Mutations at the interface between a minibinder and an Imperialibacter sigma factor

The binder covers a mostly helical surface of a putative RNA polymerase sigma factor from Imperialibacter, where aromatic and aliphatic side chains lie among arginines and lysines. All structures and outcomes described here come from computation, and no affinity has been measured.

Target sequence: MLRPQLVEAIKNGDKEAFEELYHNYFQRVYFFAFKICKSKEIAEEITQDTFITIWNKRNTLDLALSLEGLIYKIARDFSFKQLQKIARVHTIETDLKELISNLDNSTQDEISFRECLRNIEAVMDKLPKKRKEIFQRRIMDQQSIKMISENMGISENTTKTQLLKATKFVREQLGSILSLTLFL

Starting binder, 70 residues: MKFFISEEKIYFFRVLFKIFYDDDDDDEEAEKLLLAILRYFFDDDELEESFEAFKDNEDIQKFYKKYFLK

The predicted pose of the binder on its target:
Amino acid sequence: MLRPQLVEAIKNGDKEAFEELYHNYFQRVYFFAFKICKSKEIAEEITQDTFITIWNKRNTLDLALSLEGLIYKIARDFSFKQLQKIARVHTIETDLKELISNLDNSTQDEISFRECLRNIEAVMDKLPKKRKEIFQRRIMDQQSIKMISENMGISENTTKTQLLKATKFVREQLGSILSLTLFL
Amino acid sequence: MKFFISEEKIYFFRVLFKIFYDDDDDDEEAEKLLLAILRYFFDDDELEESFEAFKDNEDIQKFYKKYFLK
């Protein structure tokens, strides 16, 4: 857990506070970047660039905002940029098993896709009962708008309106939850 | 061999696309989040198998071509 005073100290140029931030988060940043880019060298670069960016822009840190969220956003943006570079370059790795076997075992914390799926279902549980059913039928069961409307005894316009509201709610709620889940 | 992804994980893949990559929504942030989630939870063999399972889905294939074909 980050102390509120830690963020203020970093903003004011306190190098020991920054080292504390780095030590608390560098493995999470590295692991996140490695899971995205699948390369030790790229993950190391993203980790370094993330913390360099935080330090260089420390004077502009907003004390009211989550520093954890900022670290995630910076690391994600660097990861996305690296993925775009990889997609443009056709590189064939040599088929050496030794490269794969040298992966670091020091970090064992992974969030399973089942936890992510449970988070999705928890967000769906916050929907009003009827809207939740429409969303489940459309997204999970692949029922057509017509089929949902007939089965639930409502108009197709009502089904469409309820589905739009459900999808917007779920996407908004999941964006925050999944961003934190991936990072933490 | 990683040629058989579980039915539950295929379902997770489909649900993610239904939530974050609808053909009526030009939401770049949702698209970035979807890509991060897929790369985080799926290895390369699982992604290949999942995209093959939805080869007839135009939106999913558009996403595949944009981010996974070189």

The binder's first helix lies against target Phe113, Leu117, Ile120 and Met140, and the following acidic loop pairs with target Arg171. Its second helix reaches target Ile36, Phe80, Leu178 and Leu182. Each design mutates the baseline, the best binder so far, and is compared with it.

The first design changes Phe12 to Val in helix 1, where the ring rests against target Phe113, Cys116, Leu117 and Ile120. The mutation is predicted to weaken binding. Valine reaches only Phe113 and Leu117, suggesting that it is too small for this hydrophobic patch.

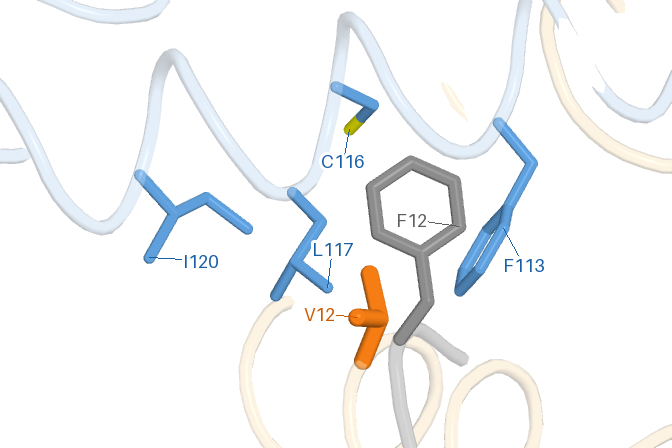
Binder Phe12 (gray) to Val (orange), with target Phe113, Cys116, Leu117 and Ile120 in blue. These views use one predicted model apiece and draw its polar contacts as dashes; the text follows the consensus of the predictions, so the two can differ.

The next design combines Tyr11 to Met, Ile19 to Arg and Arg39 to Asn. On the target, the tyrosine covers Leu117 and Met140, the isoleucine meets Ile120, Val170, Arg171 and Leu174, and the arginine engages Ile36, Lys38 and Leu83. Predicted binding weakens greatly, and the binder cannot be placed reliably. A charge among the nonpolar neighbours of position 19 is one possible cause.

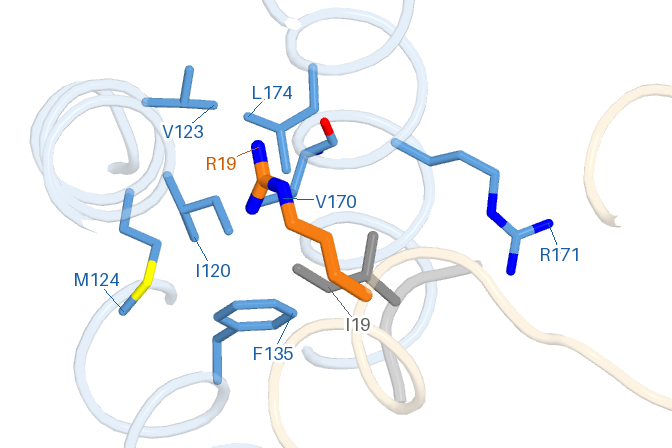
Ile19 to Arg, laid onto the baseline pose near target Ile120, Val170, Arg171 and Leu174.

Phe20 to Met replaces a helix 1 ring that touches target Arg171, Leu174 and Leu178. Predicted binding is essentially unchanged, and the baseline stays. Methionine keeps only Arg171, while binder Ile19 gains target Ile139, so the ring appears dispensable.

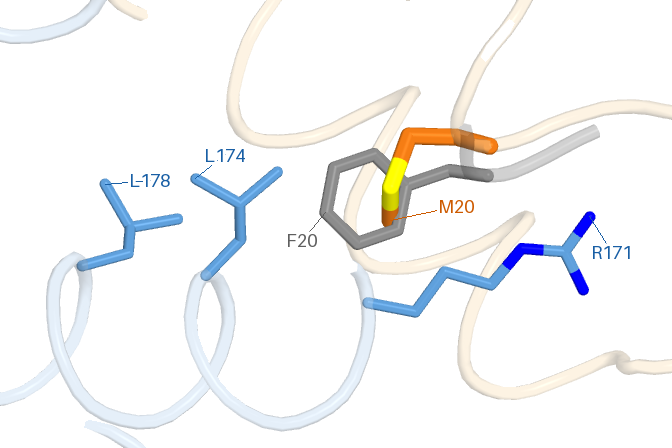
Phe20 to Met beside target Arg171, Leu174 and Leu178.

In helix 2, Leu33 to Gln alters a side chain lying against target Gly175. This is predicted to strengthen binding and becomes the baseline. Glutamine grazes target Tyr72 and Arg76, and binder Ala36 now meets that arginine. A flexible, unbranched side chain may fit this partly polar spot more easily.

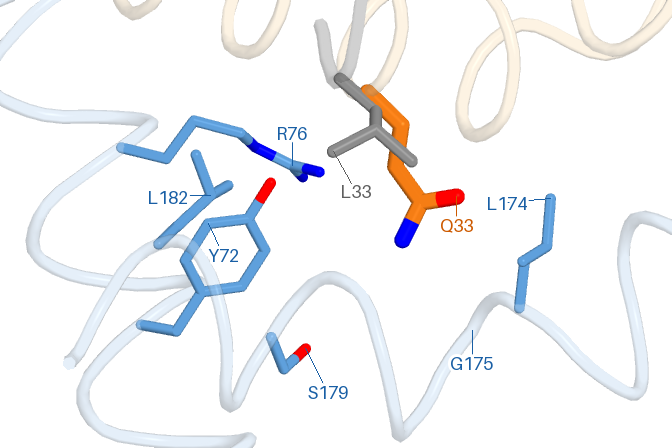
Leu33 to Gln with target Tyr72, Arg76 and Gly175.

Lys9 to Ile, Asp23 to Glu and Arg39 to Glu come together. The lysine touches target Phe113, the loop aspartate has no stable partner, and the arginine hydrogen-bonds to the backbone of target Ile36. The combination is predicted to weaken binding sharply. The binder shifts, its Glu39 finds no lasting contact, and its Glu29 loses a salt bridge to target Arg76. The charge reversal may contribute, but it is not isolated.

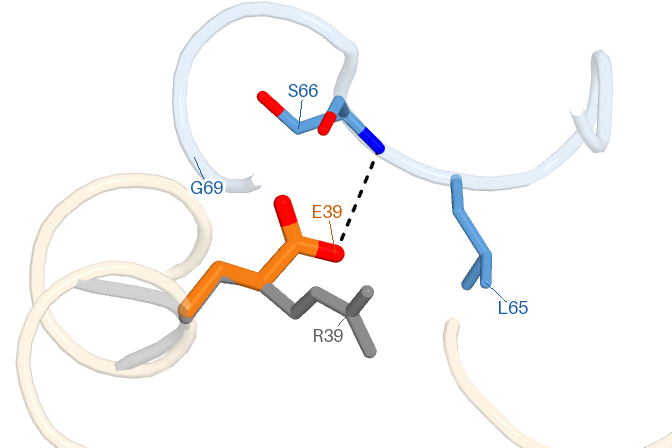
Arg39 to Glu, with the old binder laid onto the new pose near target Leu65, Ser66 and Gly69.

Another design changes Phe20 to Lys, Tyr40 to Phe and Phe41 to Tyr. On the target, the first ring contacts Arg171 and Leu178, the second Phe32, Lys35 and Leu182, and the third Ser112, Phe113, Cys116 and Leu182. Binding is predicted to be far weaker, with no dependable placement of the binder. Removing the hydroxyl at position 40 could cost a hydrogen bond to the target Leu182 backbone, while the other mutations bring polar groups to largely nonpolar sites.

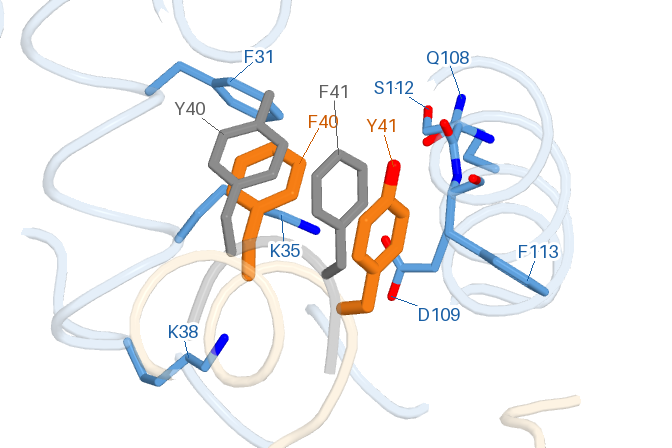
Tyr40 to Phe and Phe41 to Tyr, laid onto the baseline pose near target Lys35, Ser112 and Phe113.

Lys9 to Asn, on its own, changes a helix 1 neighbour of target Phe113. A large weakening of binding is predicted. Asparagine still touches Phe113, so the local contacts do not explain the result. Elsewhere, binder Val15 and Ile19 lose target Ile139 and Leu174, respectively, and binder Tyr40 loses its hydrogen bond, hinting at a wider loosening.

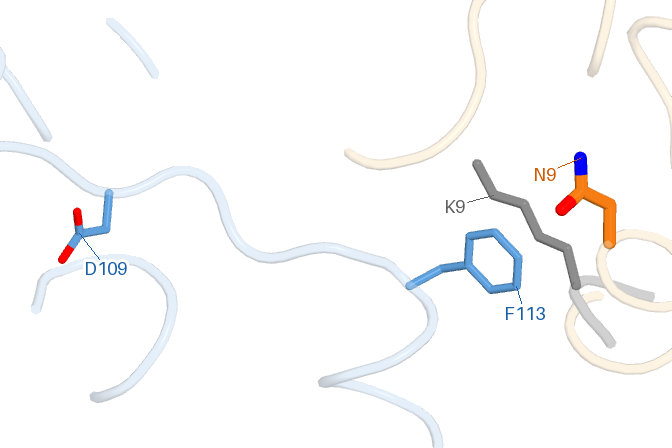
Lys9 to Asn near target Asp109 and Phe113.

Phe42 to Leu affects a loop residue that only brushes target Lys38. The design is predicted to weaken binding. Helix 1 loses packing against target Arg114 and Ile120, although contacts form with target Phe80, Leu83 and Gln142. The ring may matter indirectly, by supporting the binder's shape.

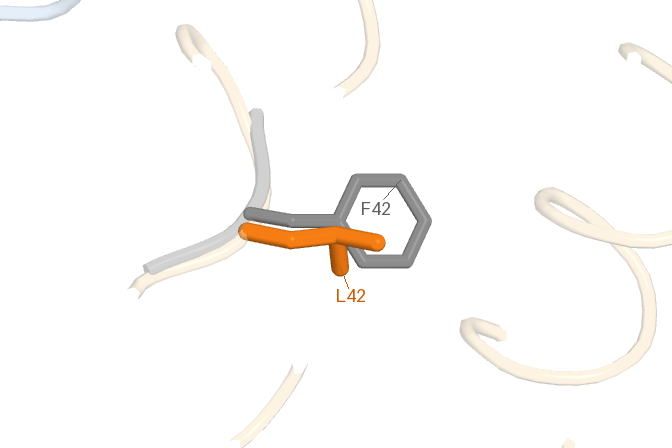
Phe42 to Leu, with no target residue close enough to draw.

Ile37 to Tyr enlarges a helix 2 residue resting on target Leu178. Predicted binding holds level, and the mutation is not kept. Tyrosine adds target Cys116 and a hydrogen bond to the target Leu174 backbone, gains perhaps offset by the loss of binder Tyr40's hydrogen bond.

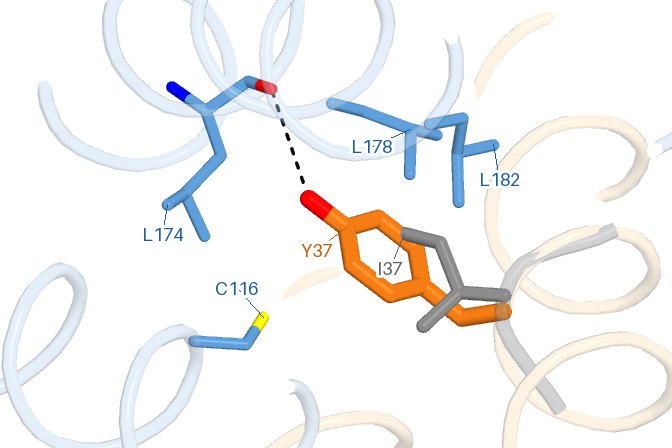
Ile37 to Tyr among target Cys116, Leu174, Leu178 and Leu182.

Phe12 to Ala removes the ring from target Phe113, Cys116, Leu117 and Ile120. This is predicted to weaken binding severely. Alanine retains only Phe113, and binder Glu8, Tyr11 and Val15 also lose packing. The decline from phenylalanine through valine to alanine suggests that this site needs hydrophobic bulk.

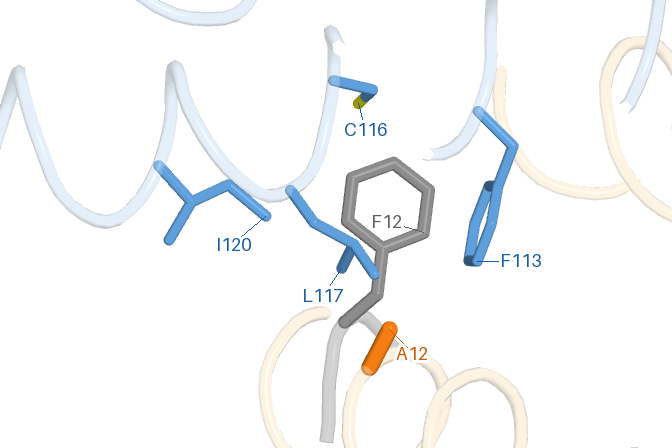
Phe12 to Ala with target Phe113, Cys116, Leu117 and Ile120.

Lys32 to Leu removes a helix 2 charge lying along target Arg76 and Phe80. No clear change in binding is predicted, so the lysine stays. Leucine contacts target Phe80 and Gln84, but binder Glu29 loses its salt bridge to target Arg76, which may cancel any benefit.

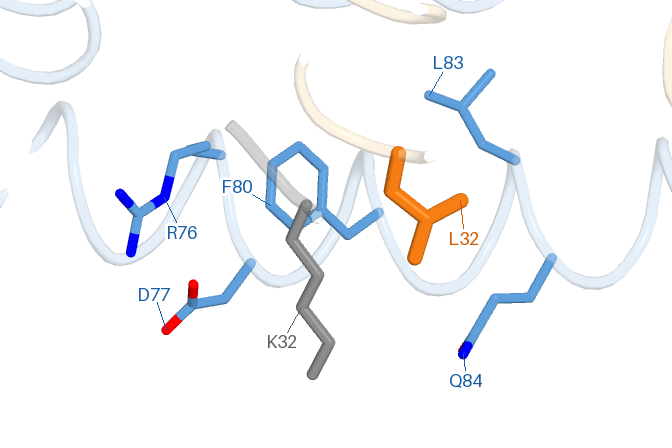
Lys32 to Leu near target Arg76, Phe80 and Gln84.

Leu16 to Met, Ile19 to Val and Arg39 to Met form one design. On the target, the leucine skims Ile120, the isoleucine sits against Ile120, Val170 and Leu174, and the arginine bonds to Ile36 and Lys38. Together they are predicted to weaken binding. Binder Met16 settles against target Ile120, but Val19 loses that residue and target Leu174, while Met39 keeps its packing without the hydrogen bonds. Either loss could contribute.

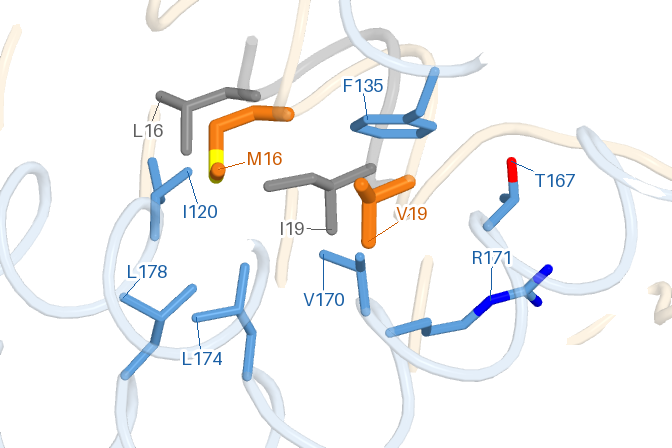
Ile19 to Val and Leu16 to Met with target Ile120, Val170, Arg171 and Leu174.

Ala36 to Ile and Ile37 to Leu in helix 2 accompany Lys70 to Gln at the binder's end. The alanine touches target Arg76 and Phe80, the isoleucine meets target Leu178, and the lysine grazes target Gln84. The set is predicted to strengthen binding, and all three enter the baseline. Binder Ile36 spans target Phe32, Ile36, Arg76, Ser79 and Phe80, binder Leu37 adds target Leu182, and Gln70 only skirts target Ala87. Fuller hydrophobic packing is the likely reason, though no single mutation can be credited.

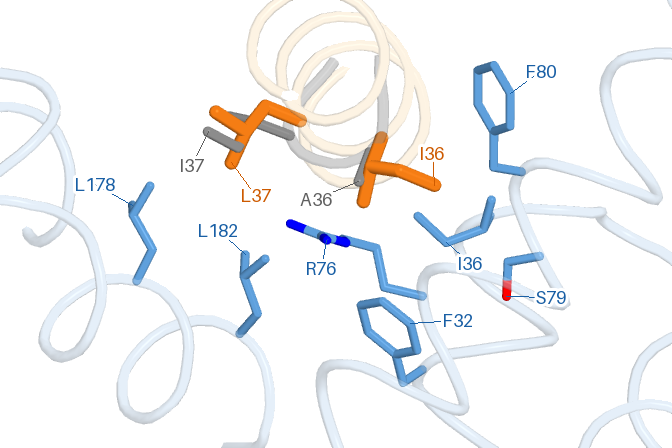
Ala36 to Ile and Ile37 to Leu with target Phe32, Ile36, Phe80, Leu178 and Leu182.

Phe3 to Lys, Asp43 to Ser and Asp44 to Asn alter residues without persistent target partners. Predicted binding stays about the same, as does the baseline. Binder Asn44, in helix 3, reaches target Lys97, a peripheral contact that seems to add little.

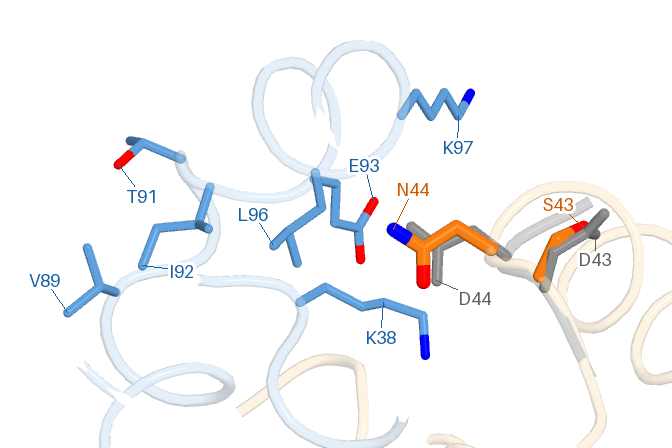
Asp44 to Asn and Asp43 to Ser near target Lys38, Glu93 and Lys97.

Glu31 to Gln, Gln33 to Met and Asp44 to Asn are combined next. Of the old residues, only Gln33 engages the target, by now hydrogen-bonding to its Tyr72 and Arg76 and touching its Leu178. The predicted effect on binding is neutral, and none is retained. Methionine keeps Leu178 without the hydrogen bonds, so an unbranched shape may matter more than polarity here.

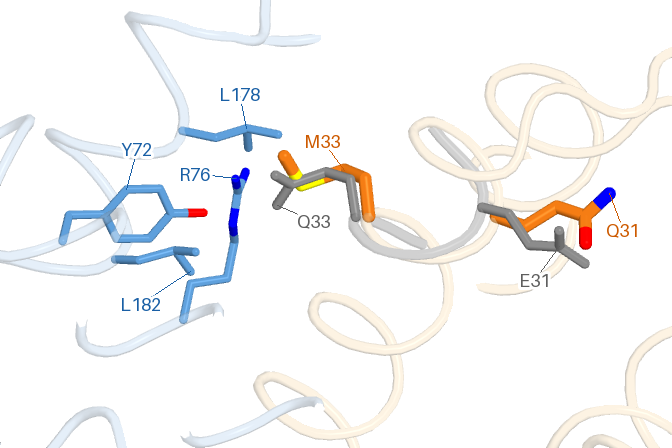
Gln33 to Met and Glu31 to Gln with target Tyr72, Arg76 and Leu178.

A further design carries Leu37 to Val, Arg39 to Glu and Tyr64 to Phe. The leucine contacts target Leu178 and Leu182, the arginine holds target Ile36, Lys38 and Leu83, and the helix 4 tyrosine has no regular partner. These mutations are predicted to weaken binding greatly. Valine scarcely reaches Leu182, and glutamate loses the hydrogen bond to target Ile36 despite forming a salt bridge with target Lys38. Binder Asp25 also loses its pairing with target Arg171. The losses plausibly outweigh the new charge pair.

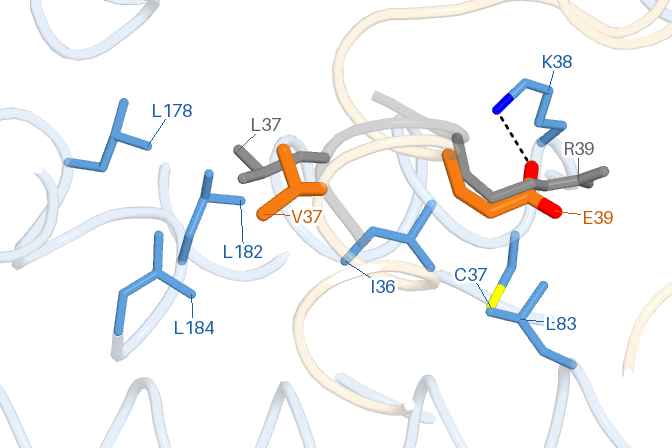
Arg39 to Glu and Leu37 to Val with target Ile36, Lys38, Leu178 and Leu182.

Asp44 to Tyr puts a ring at a helix 3 position with no consistent target contact. Predicted binding is much the same, and aspartate remains. Tyrosine lies against target Glu93 and Leu96, perhaps too far from the main interface to help.

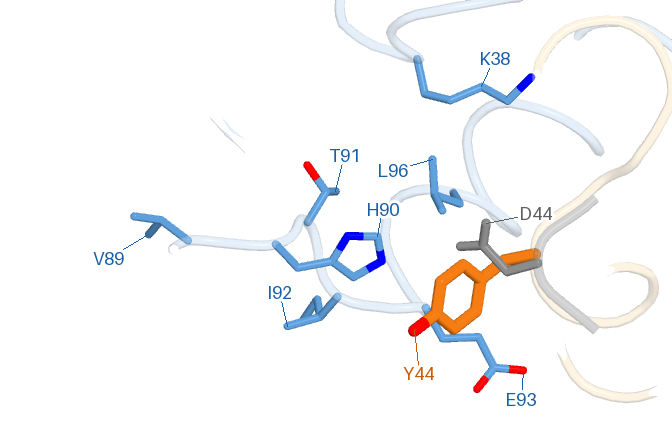
Asp44 to Tyr beside target Glu93 and Leu96.

The best design overall carries Leu33 to Gln, Ala36 to Ile, Ile37 to Leu and Lys70 to Gln. Together these are predicted to strengthen binding greatly over the start, and the interface is modelled with confidence.

Final binder: MKFFISEEKIYFFRVLFKIFYDDDDDDEEAEKQLLILLRYFFDDDELEESFEAFKDNEDIQKFYKKYFLQ

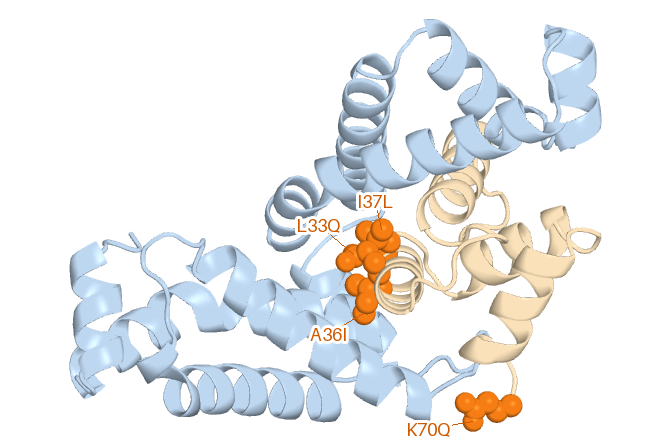
The final complex, with the target pale blue, the binder pale orange and side chains that differ from the start as orange spheres.

Against this target, the predictions favor two helices with well-filled hydrophobic contacts. In helix 1 they favor a large nonpolar side chain at position 12, facing target Phe113, Cys116 and Leu117, and lysine over asparagine at 9. In helix 2 they favor unbranched glutamine or methionine at 33, and the pairing of isoleucine at 36, against target Phe32 and Phe80, with leucine at 37, against target Leu178 and Leu182. They also favor keeping binder Ile19, Arg39, Tyr40 and Phe41, although that evidence comes only from combined mutations. Methionine at 20, leucine at 32 and added contacts from 44 make little predicted difference. The changes they disfavor are shrinking binder Phe12 or Phe42 and, less certainly, placing a charge at 19, valine at 37 or an acid at 39.